Researcher: The target is a putative quinol monooxygenase from Desulfosediminicola: MNTVYVTATVKAKPGMEKSLARELSAVVPKVRSEKGCLRYDLHISTDDVSTFLFYEIWESKEALEAHAKAPTLTTLQEKIADMIVSGEVRTWSEMNILM

The starting nanobody, numbered sequentially like the target, is: QVQLVESGGGLVQAGDSLRLSCAASGRTDSFVSYGWFRQALGKEREFVAVINWINGFAYYTDSVKGRFTISRDNAKNTVYLQMNSLKPEDTAVYYCARTRESYHVFRVKAEHYYYWGQGTQVTVSS

The two are predicted to dock like this:
Amino acid sequence: MNTVYVTATVKAKPGMEKSLARELSAVVPKVRSEKGCLRYDLHISTDDVSTFLFYEIWESKEALEAHAKAPTLTTLQEKIADMIVSGEVRTWSEMNILM
Amino acid sequence: QVQLVESGGGLVQAGDSLRLSCAASGRTDSFVSYGWFRQALGKEREFVAVINWINGFAYYTDSVKGRFTISRDNAKNTVYLQMNSLKPEDTAVYYCARTRESYHVFRVKAEHYYYWGQGTQVTVSS
């Protein structure tokens, strides 16, 4: 199974930036302990404090699918639904770069 | 090579209910979202609802919250829109849409949806 790389961007509604950051931060340790999670890092945009990025690496497509169904993520999605303007998730494969 | 076919539209009276179906065929992908959009005569296409295929999380435009419910049946590759307490302003052609596999959205923008059905007419008379 091939490793799956994920970028997940979330943009807060005006005035919700701190509340969103708190909810996103709280899940990081929990998700990092999930089976097949190789990386789960939260970032804030350098010039837009309302925009957050998760950079994720999952062992396999099956691990990412399990994460998508896990209570940690589904509960987070319910909690933040009214705090966000938008969200985007993309999956990526690593390119094999040769010298 | 994904086809989306909507059904269940029709003419109803204000206050009635209607259930739309969207049957997906072709390539089966798990990391996708399905949305319902609608377009009233002379207006731009607008977002109605979206469901995350894998975990069932749903999001709605404000004007339909509490009246419409989006759902899915993974085994049948089908997405539904239950429309209750219909109003004349709900009159539109309703379109089912799906994202590409490597792209999931909670967002209302049609540009994030790659596959589209042909639409089904819903008409609500007063």
């Amino acid at each position: 199974m091939n490793t799956v790389y994920v970028t997940a961007t979330v943009k807060a509604k005006p005035g919700m930036e701190k509340s969103l950051a708190r909810e996103l931060s709280a899940v990081v340790p929990k998700v990092r302990s999930e089976k097949g999670c190789l990386r789960y890092d939260l970032h804030i945009s350098t010039d837009d404090v309302s925009t957050f990025l998760f950079y994720e690496i999952w062992e396999s497509k099956e691990a990412l699918e399990a994460h998508a169904k896990a209570p940690t993520l589904t509960t987070l999605q319910e909690k933040i639904a009214d705090m966000i303007v938008s969200g985007e998730v993309r999956t990526w494969s690593e390119m094999n770069i040769l010298m | 090579q994904v086809q989306l076919v909507e059904s269940g539209g029709g003419l109803v009276q204000a206050g009635d209910s209607l259930r739309l179906s969207c049957a997906a065929s072709g390539r089966t992908d798990s990391f996708v979202s399905y949305g319902w959009f609608r377009q009233a005569l002379g207006k731009e296409r607008e977002f109605v609802a979206v469901i995350n295929w894998i975990n069932g999380f749903a999001y709605y435009t404000d004007s339909v919250k509490g009246r419409f419910t989006i759902s899915r049946d993974n085994a049948k590759n089908t997405v539904y829109l239950q429309m209750n307490s219909l109003k004349p302003e709900d009159t539109a052609v309703y379109y089912c849409a799906r994202t590409r596999e490597s792209y999931h959205v909670f967002r209302v923008k049609a540009e994030h949806y790659y596959y589209w059905g042909q639409g089904t007419q819903v008409t609500v008379s007063s």

Modeller: Every structure and outcome here is a prediction, with no experimental measurement behind it.

Researcher: The first step is S30G/F31I in the binder's CDR1. Ser30 hydrogen-bonds to target Glu65, and Phe31 rests against the target's helical Lys61, Leu64 and Glu65. What happens?

Modeller: It ranks far below the starting design, which stays the current lead. No reliable pose emerges, but losing a hydroxyl and a broad ring together may weaken the hold on this helix.

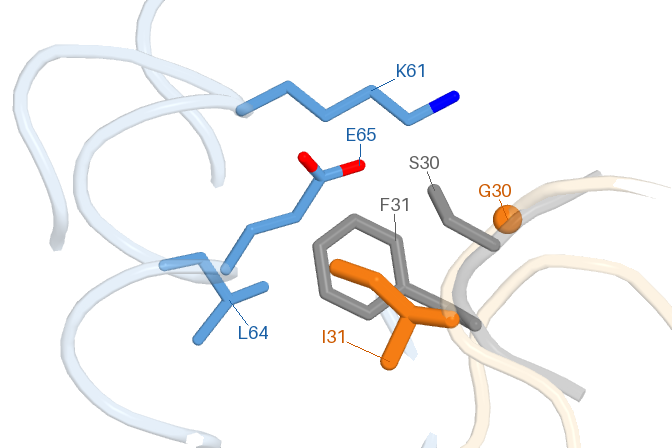
S30G/F31I is shown by target Lys61, Leu64 and Glu65, with old side chains gray, new ones orange and target residues blue. Throughout, dashed lines are the polar contacts of just the one model drawn; some don't hold up in repeat predictions, and the text doesn't count them.

Researcher: What about S102G/R107Y in CDR3? Ser102 shares a backbone hydrogen bond with target Thr91, and Arg107 lies against target Ser86.

Modeller: The pair comes out ahead in the prediction and becomes the current lead. Gly102 keeps the bond, which needs no side chain, while Tyr107 covers target Val85 and Ser86. The ring may suit this strand's surface, though either substitution could be responsible.

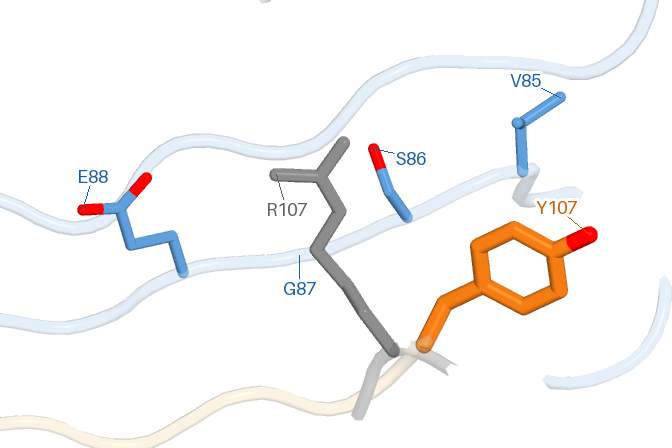
R107Y appears beside target Val85, Ser86, Gly87 and Glu88.

Researcher: And N55D/G102D? Asn55 in CDR2 hydrogen-bonds to the target's Ala68 backbone and Gln77, while Gly102 pairs with target Thr91.

Modeller: The calculation strongly disfavors it and cannot place the binder with confidence. Aspartate lacks asparagine's side-chain hydrogen-bond donor, and two new negative charges may suit this glutamate-rich site poorly.

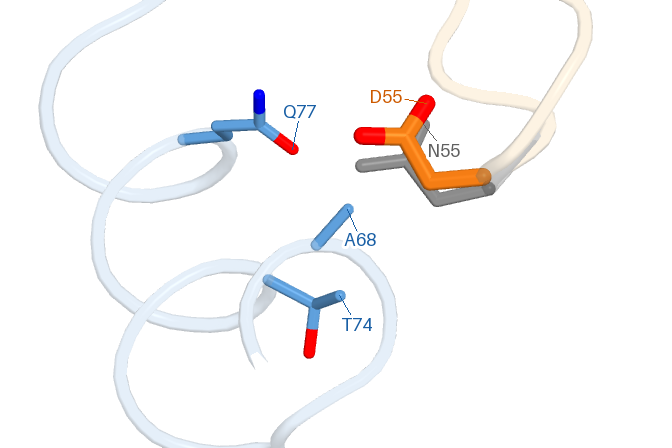
N55D is overlaid on the earlier design's pose, near target Ala68, Thr74 and Gln77.

Researcher: How does Y59H/F106S fare? Binder Tyr59 grazes target Ala81 and Ile84. Binder Phe106 contacts target Ile84 and Gly87, bonding to the latter backbone to backbone.

Modeller: It underperforms the current lead in silico. His59 only brushes target Ala81, and Ser106 loses both the packing and the bond. The phenyl ring probably helps seat CDR3 along the target strand.

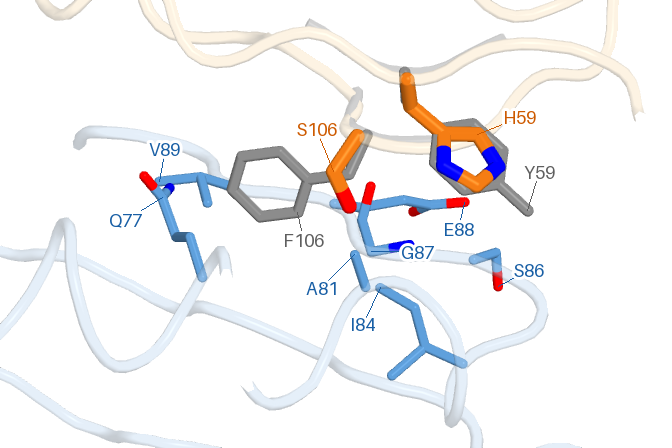
Y59H/F106S is drawn with target Ala81, Ile84 and Gly87.

Researcher: Take Y59L/H104I. Binder Tyr59 has those same faint contacts, while His104 packs against target Val89 and pairs with its backbone.

Modeller: This ranks higher, so both substitutions join the current lead. Leu59 and nearby binder Phe57 now meet target Ala81, and Ile104 retains the backbone bond. Closer nonpolar packing may help, as may isoleucine's preference for a strand conformation.

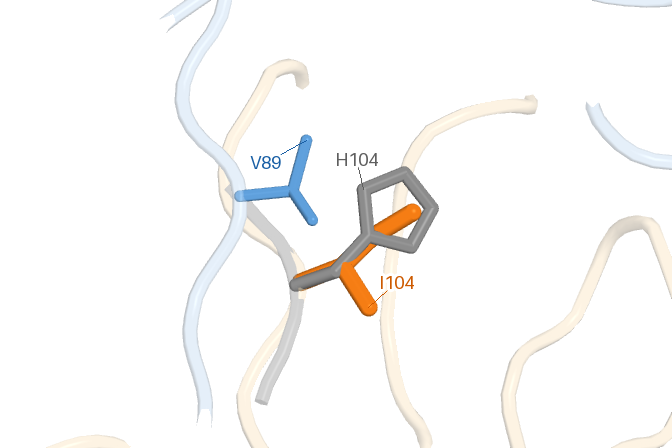
H104I is shown opposite target Val89.

Researcher: What follows from N55Q/G102L/V105T? The binder's Asn55 bonds to target Ala68 and Gln77, its Gly102 to target Thr91, and its Val105 skims target Gly87 and Glu88.

Modeller: It comes out far behind in the prediction. Gln55 touches target Ala68 but makes neither hydrogen bond, and Leu102 loses the backbone pairing. These losses apparently outweigh new contacts, including a salt bridge from binder Asp29 to target Lys61. Glutamine may be too long to position its amide.

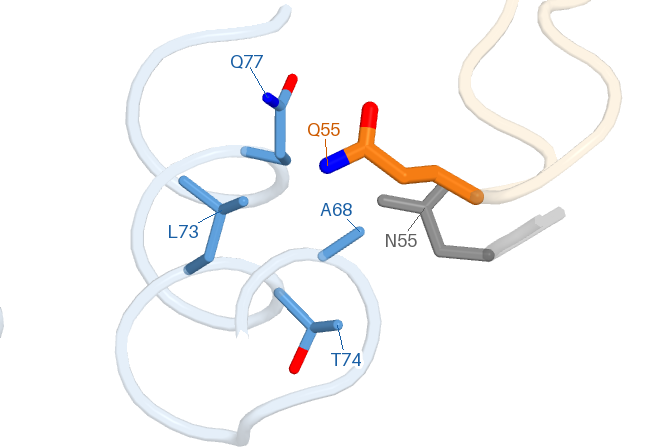
N55Q appears among target Ala68, Leu73, Thr74 and Gln77.

Researcher: L59Y/G102S restores two starting residues, where Leu59 contacts target Ala81 and Gly102 pairs with target Thr91. What is the result?

Modeller: The reversal is disfavored by the calculation. Tyr59 finds no stable contact and binder Ile54 leaves target Lys69, although Ser102 still hydrogen-bonds to target Thr91. Looser CDR2 packing is a plausible cause.

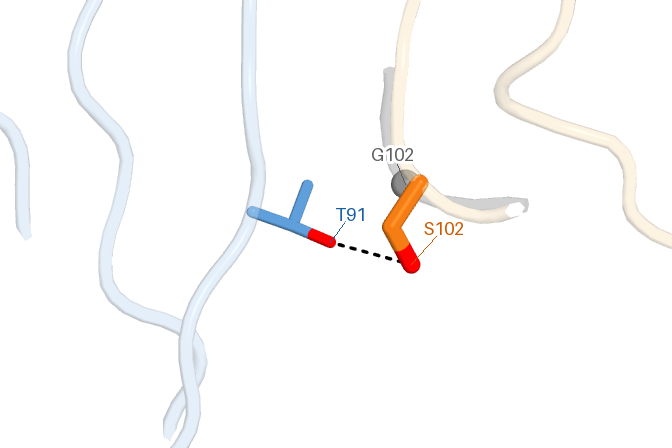
G102S is drawn beside target Thr91.

Researcher: And G102Y/I104Y? These binder positions make backbone bonds with target Thr91 and Val89, respectively.

Modeller: It ranks lower than the current lead. Tyr104 keeps its bond and packs against target Val89, but Tyr102 makes only glancing contacts. The missing bond to target Thr91 is the likelier cost.

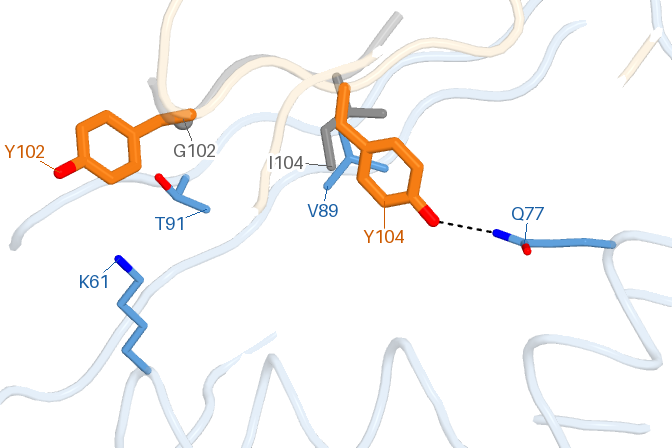
G102Y/I104Y is shown with target Lys61, Gln77, Val89 and Thr91.

Researcher: Consider F31W/Y107K. Binder Phe31 sits on target Lys61, Leu64 and Glu65, and binder Tyr107 currently on target Ser86 and Glu88.

Modeller: The prediction is about level, and the current lead stays. Trp31 gives up target Lys61 but reaches target Ala68, Val89 and Thr91, while Lys107 forms a salt bridge with target Glu88. A larger aromatic seems to fit, though opposing effects could be cancelling.

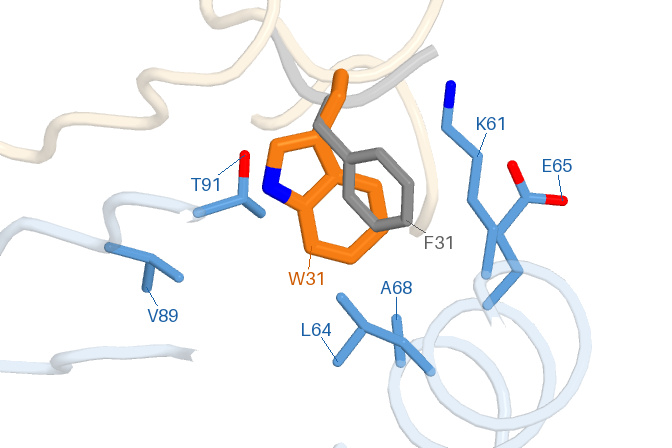
F31W appears with target Lys61, Leu64, Glu65, Ala68, Val89 and Thr91.

Researcher: What about S30H/F57L/I104F? Here the binder's Ser30 grazes target Lys61 and Glu65, its Phe57 lies on target Gln77 and Ala81, and its Ile104 pairs with target Val89.

Modeller: It underperforms heavily in silico. Leu57 shifts toward target Thr74 and Glu78, and Phe104 contacts target Ala8, Gln77 and Val89. Meanwhile binder Tyr103 loses target Glu88, and binder Tyr107 loses target Ser86. The new packing may pull CDR3 out of alignment.

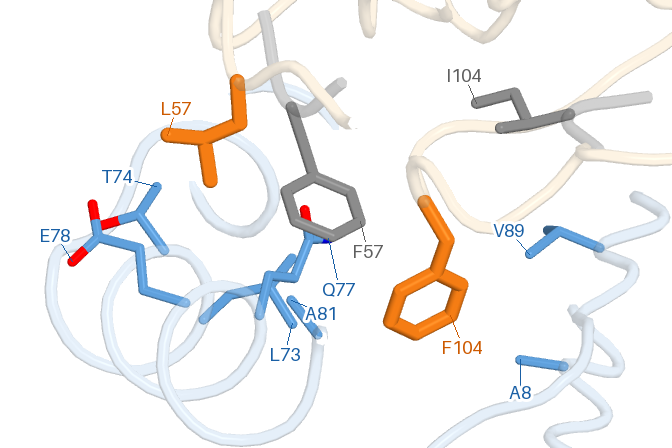
F57L/I104F is drawn with target Ala8, Thr74, Gln77, Glu78, Ala81 and Val89.

Researcher: How about S30Y/Y103R/V105Y? Binder Ser30 and Val105 make light contacts, while Tyr103 hydrogen-bonds to target Glu88 and lies against it and target Arg90.

Modeller: This ranks much lower. Tyr105 reaches target Gln77, and Arg103 forms a salt bridge with target Glu88 but sits near the positive target Arg90. Repulsion may offset that bridge, and binder Tyr107 also slips off target Ser86.

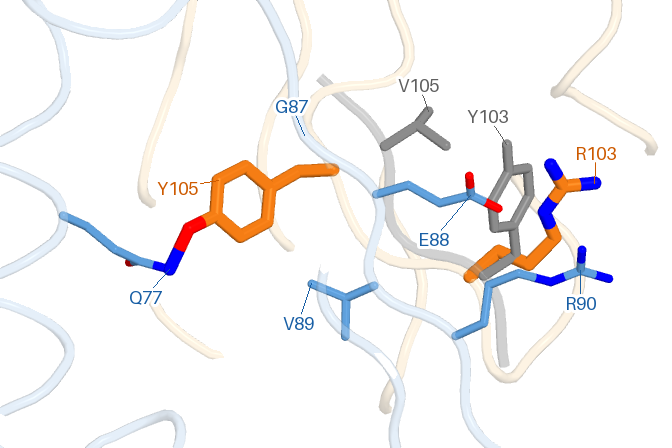
Y103R/V105Y is shown near target Gln77, Glu88 and Arg90.

Researcher: F31V/N55V replaces the ring on target Lys61, Leu64 and Glu65 and the amide bonded to target Ala68 and Gln77. Where does it land?

Modeller: Far behind in the prediction, without a dependable pose. Valine offers neither the ring's reach nor the amide's hydrogen bonds, so two anchors may be weakened at once.

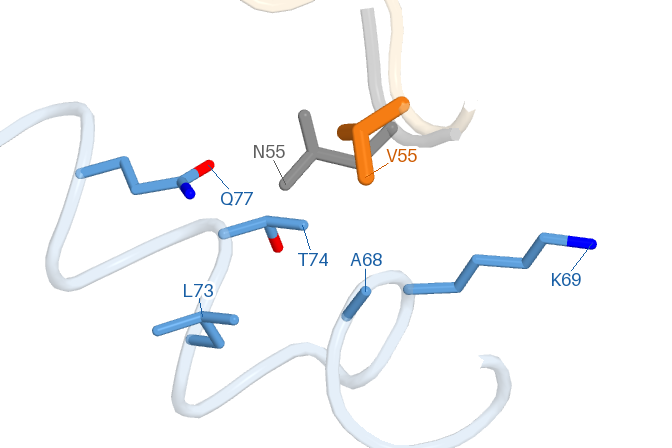
N55V appears beside target Ala68, Thr74 and Gln77.

Researcher: And F31Q/L59A, changing that same ring and the leucine on target Ala81?

Modeller: The calculation disfavors it. Gln31 only skims target Leu64 and Glu65, Ala59 has no lasting contact, and binder Ile54 loses target Ala68. Reduced nonpolar coverage of the helices probably explains the drop.

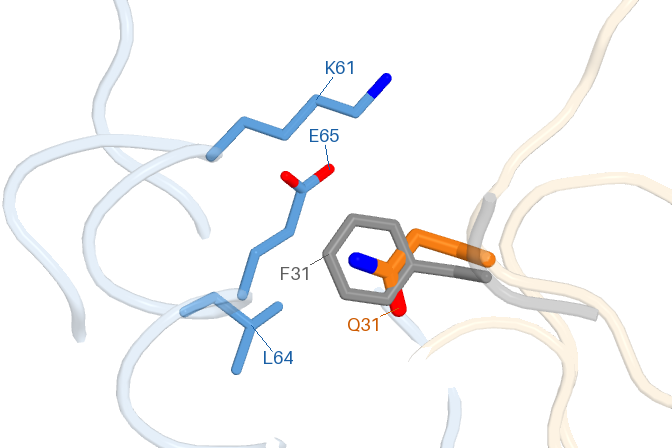
F31Q is drawn against target Lys61, Leu64 and Glu65.

Researcher: What does N55L/F57D do? Binder Asn55 bonds to target Ala68 and Gln77, and binder Phe57 covers target Gln77 and Ala81.

Modeller: It underperforms by a wide margin in silico, and its placement is uncertain. Leucine cannot supply the amide's bonds, and aspartate might bring negative charge close to target Glu78.

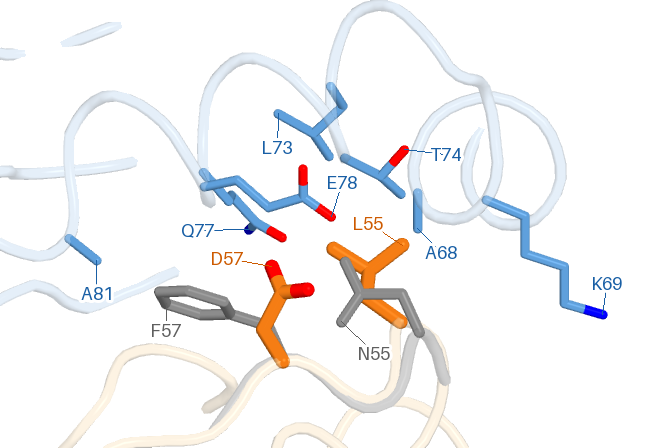
N55L/F57D is overlaid on the earlier design's pose, with target Ala68, Gln77, Glu78 and Ala81.

Researcher: Take Y34F/V108L/K109G. Neither Tyr34 in CDR1 nor Val108 and Lys109 in CDR3 contact the target consistently.

Modeller: It outperforms the current lead by a wide margin in silico and replaces it. Leu108 packs against target Ser86 and Glu88, and binder Tyr107 gains target Ile84 and Val85. Leucine's extra reach may extend the interface, perhaps helped by glycine's flexibility. Phe34 and Gly109 have no stable target contacts to explain any contribution.

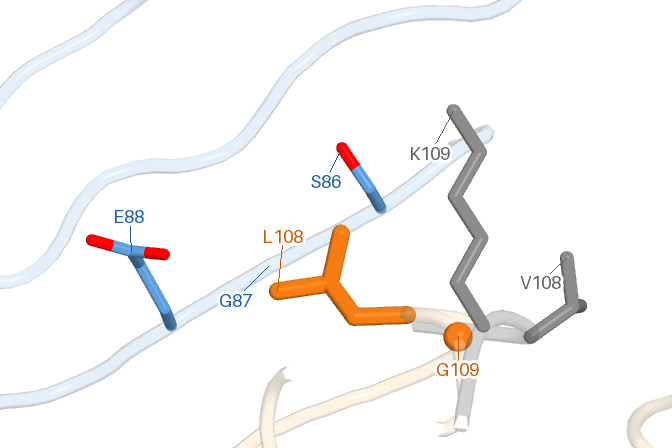
V108L/K109G is shown by target Ser86, Gly87 and Glu88.

Researcher: What about S30N/F57W/I104T? The binder's Ser30 now hydrogen-bonds to target Glu65, its Phe57 covers target Gln77 and Ala81, and its Ile104 pairs with target Val89.

Modeller: It ranks about the same and is not carried forward. Those contacts all persist, which likely explains the tolerance. Trp57 adds a bond to the backbone of target Gln77, while binder Glu101 loses a salt bridge with target Lys61.

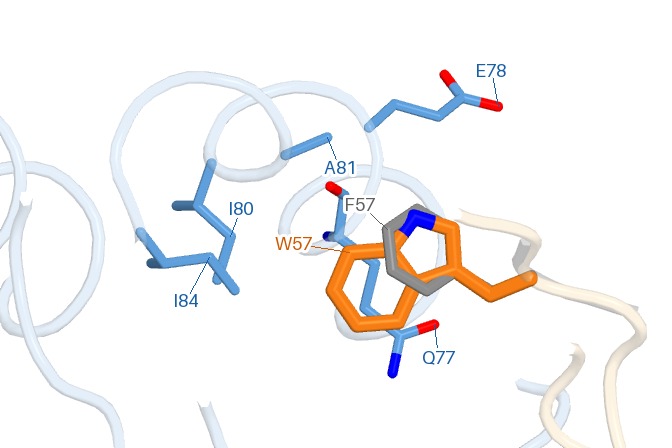
F57W appears with target Gln77, Glu78, Ile80, Ala81 and Ile84.

Researcher: And S30Y/G102L/Y103E? The old residues hydrogen-bond to target Glu65, Thr91 and Glu88, respectively.

Modeller: It is strongly disfavored by the calculation. Tyr30 packs without the hydrogen bond, while Leu102 keeps its backbone pairing this time. Glu103 puts negative charge beside target Glu88, and binder Leu108 loses contact with that residue. Repulsion is a likely contributor.

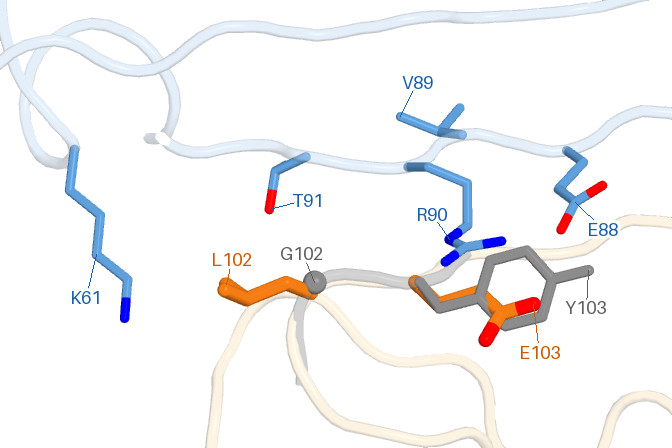
G102L/Y103E is drawn with target Glu88, Arg90 and Thr91.

Researcher: How does S30H/Y103T compare? Binder Ser30 bonds to target Glu65, and binder Tyr103 spans target Glu88 and Arg90.

Modeller: The prediction is roughly a tie, leaving the current lead in place. His30 keeps the bond, and Thr103 both packs against and hydrogen-bonds to target Arg90, though binder Phe57 loses target Ala81. A neutral hydroxyl seems acceptable beside the target's opposite charges.

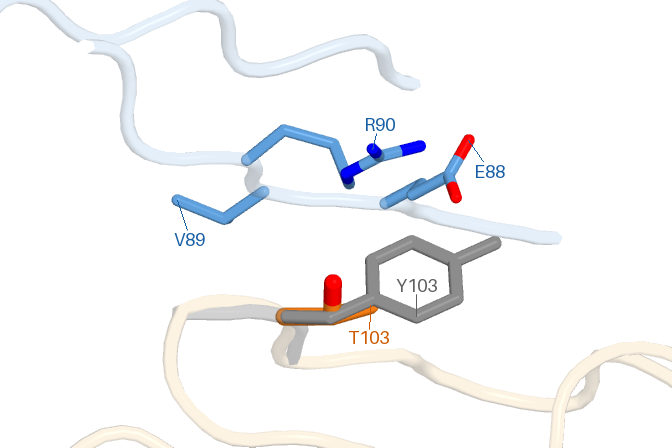
Y103T is shown beside target Glu88, Val89 and Arg90.

Researcher: Which design ranks highest overall?

Modeller: The one carrying Y34F/Y59L/S102G/H104I/R107Y/V108L/K109G, which ranks far above the start and has a confidently predicted interface: QVQLVESGGGLVQAGDSLRLSCAASGRTDSFVSFGWFRQALGKEREFVAVINWINGFALYTDSVKGRFTISRDNAKNTVYLQMNSLKPEDTAVYYCARTREGYIVFYLGAEHYYYWGQGTQVTVSS

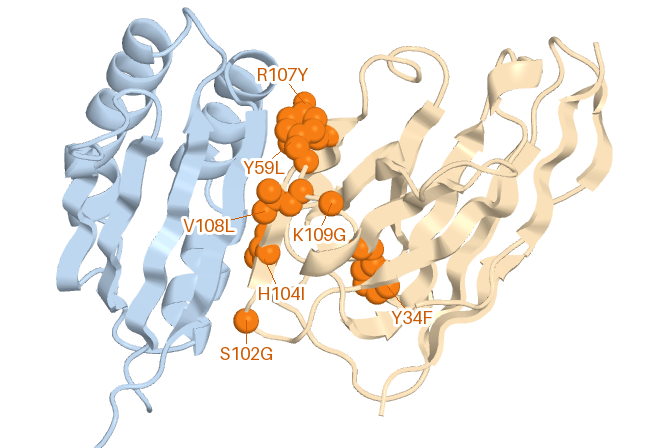
The whole final complex shows the target in pale blue, the binder in pale orange and side chains differing from the start as orange spheres.

Researcher: What does this target want from a binder?

Modeller: Every step combines substitutions, so individual preferences are inferences. The predictions favor a CDR3 whose positions 102, 104 and 106 pair backbone to backbone with target Thr91, Val89 and Gly87. Glycine suits 102, isoleucine or threonine 104, and phenylalanine 106. Binder Tyr107 and Leu108 extend the packing along that strand, and position 103 does best with a neutral hydroxyl-bearing residue facing target Glu88 and Arg90.

Against the target's helices, the predictions favor aromatics at binder positions 31 and 57, a hydrogen-bond donor at 30, asparagine at 55 and leucine at 59, with Ile54 adding packing. They disfavor designs that put either charge at binder position 103, enlarge Gly102, replace Asn55, or remove the rings at 31, 57 or 106. Extra contacts elsewhere seem not to make up for disturbing these anchors.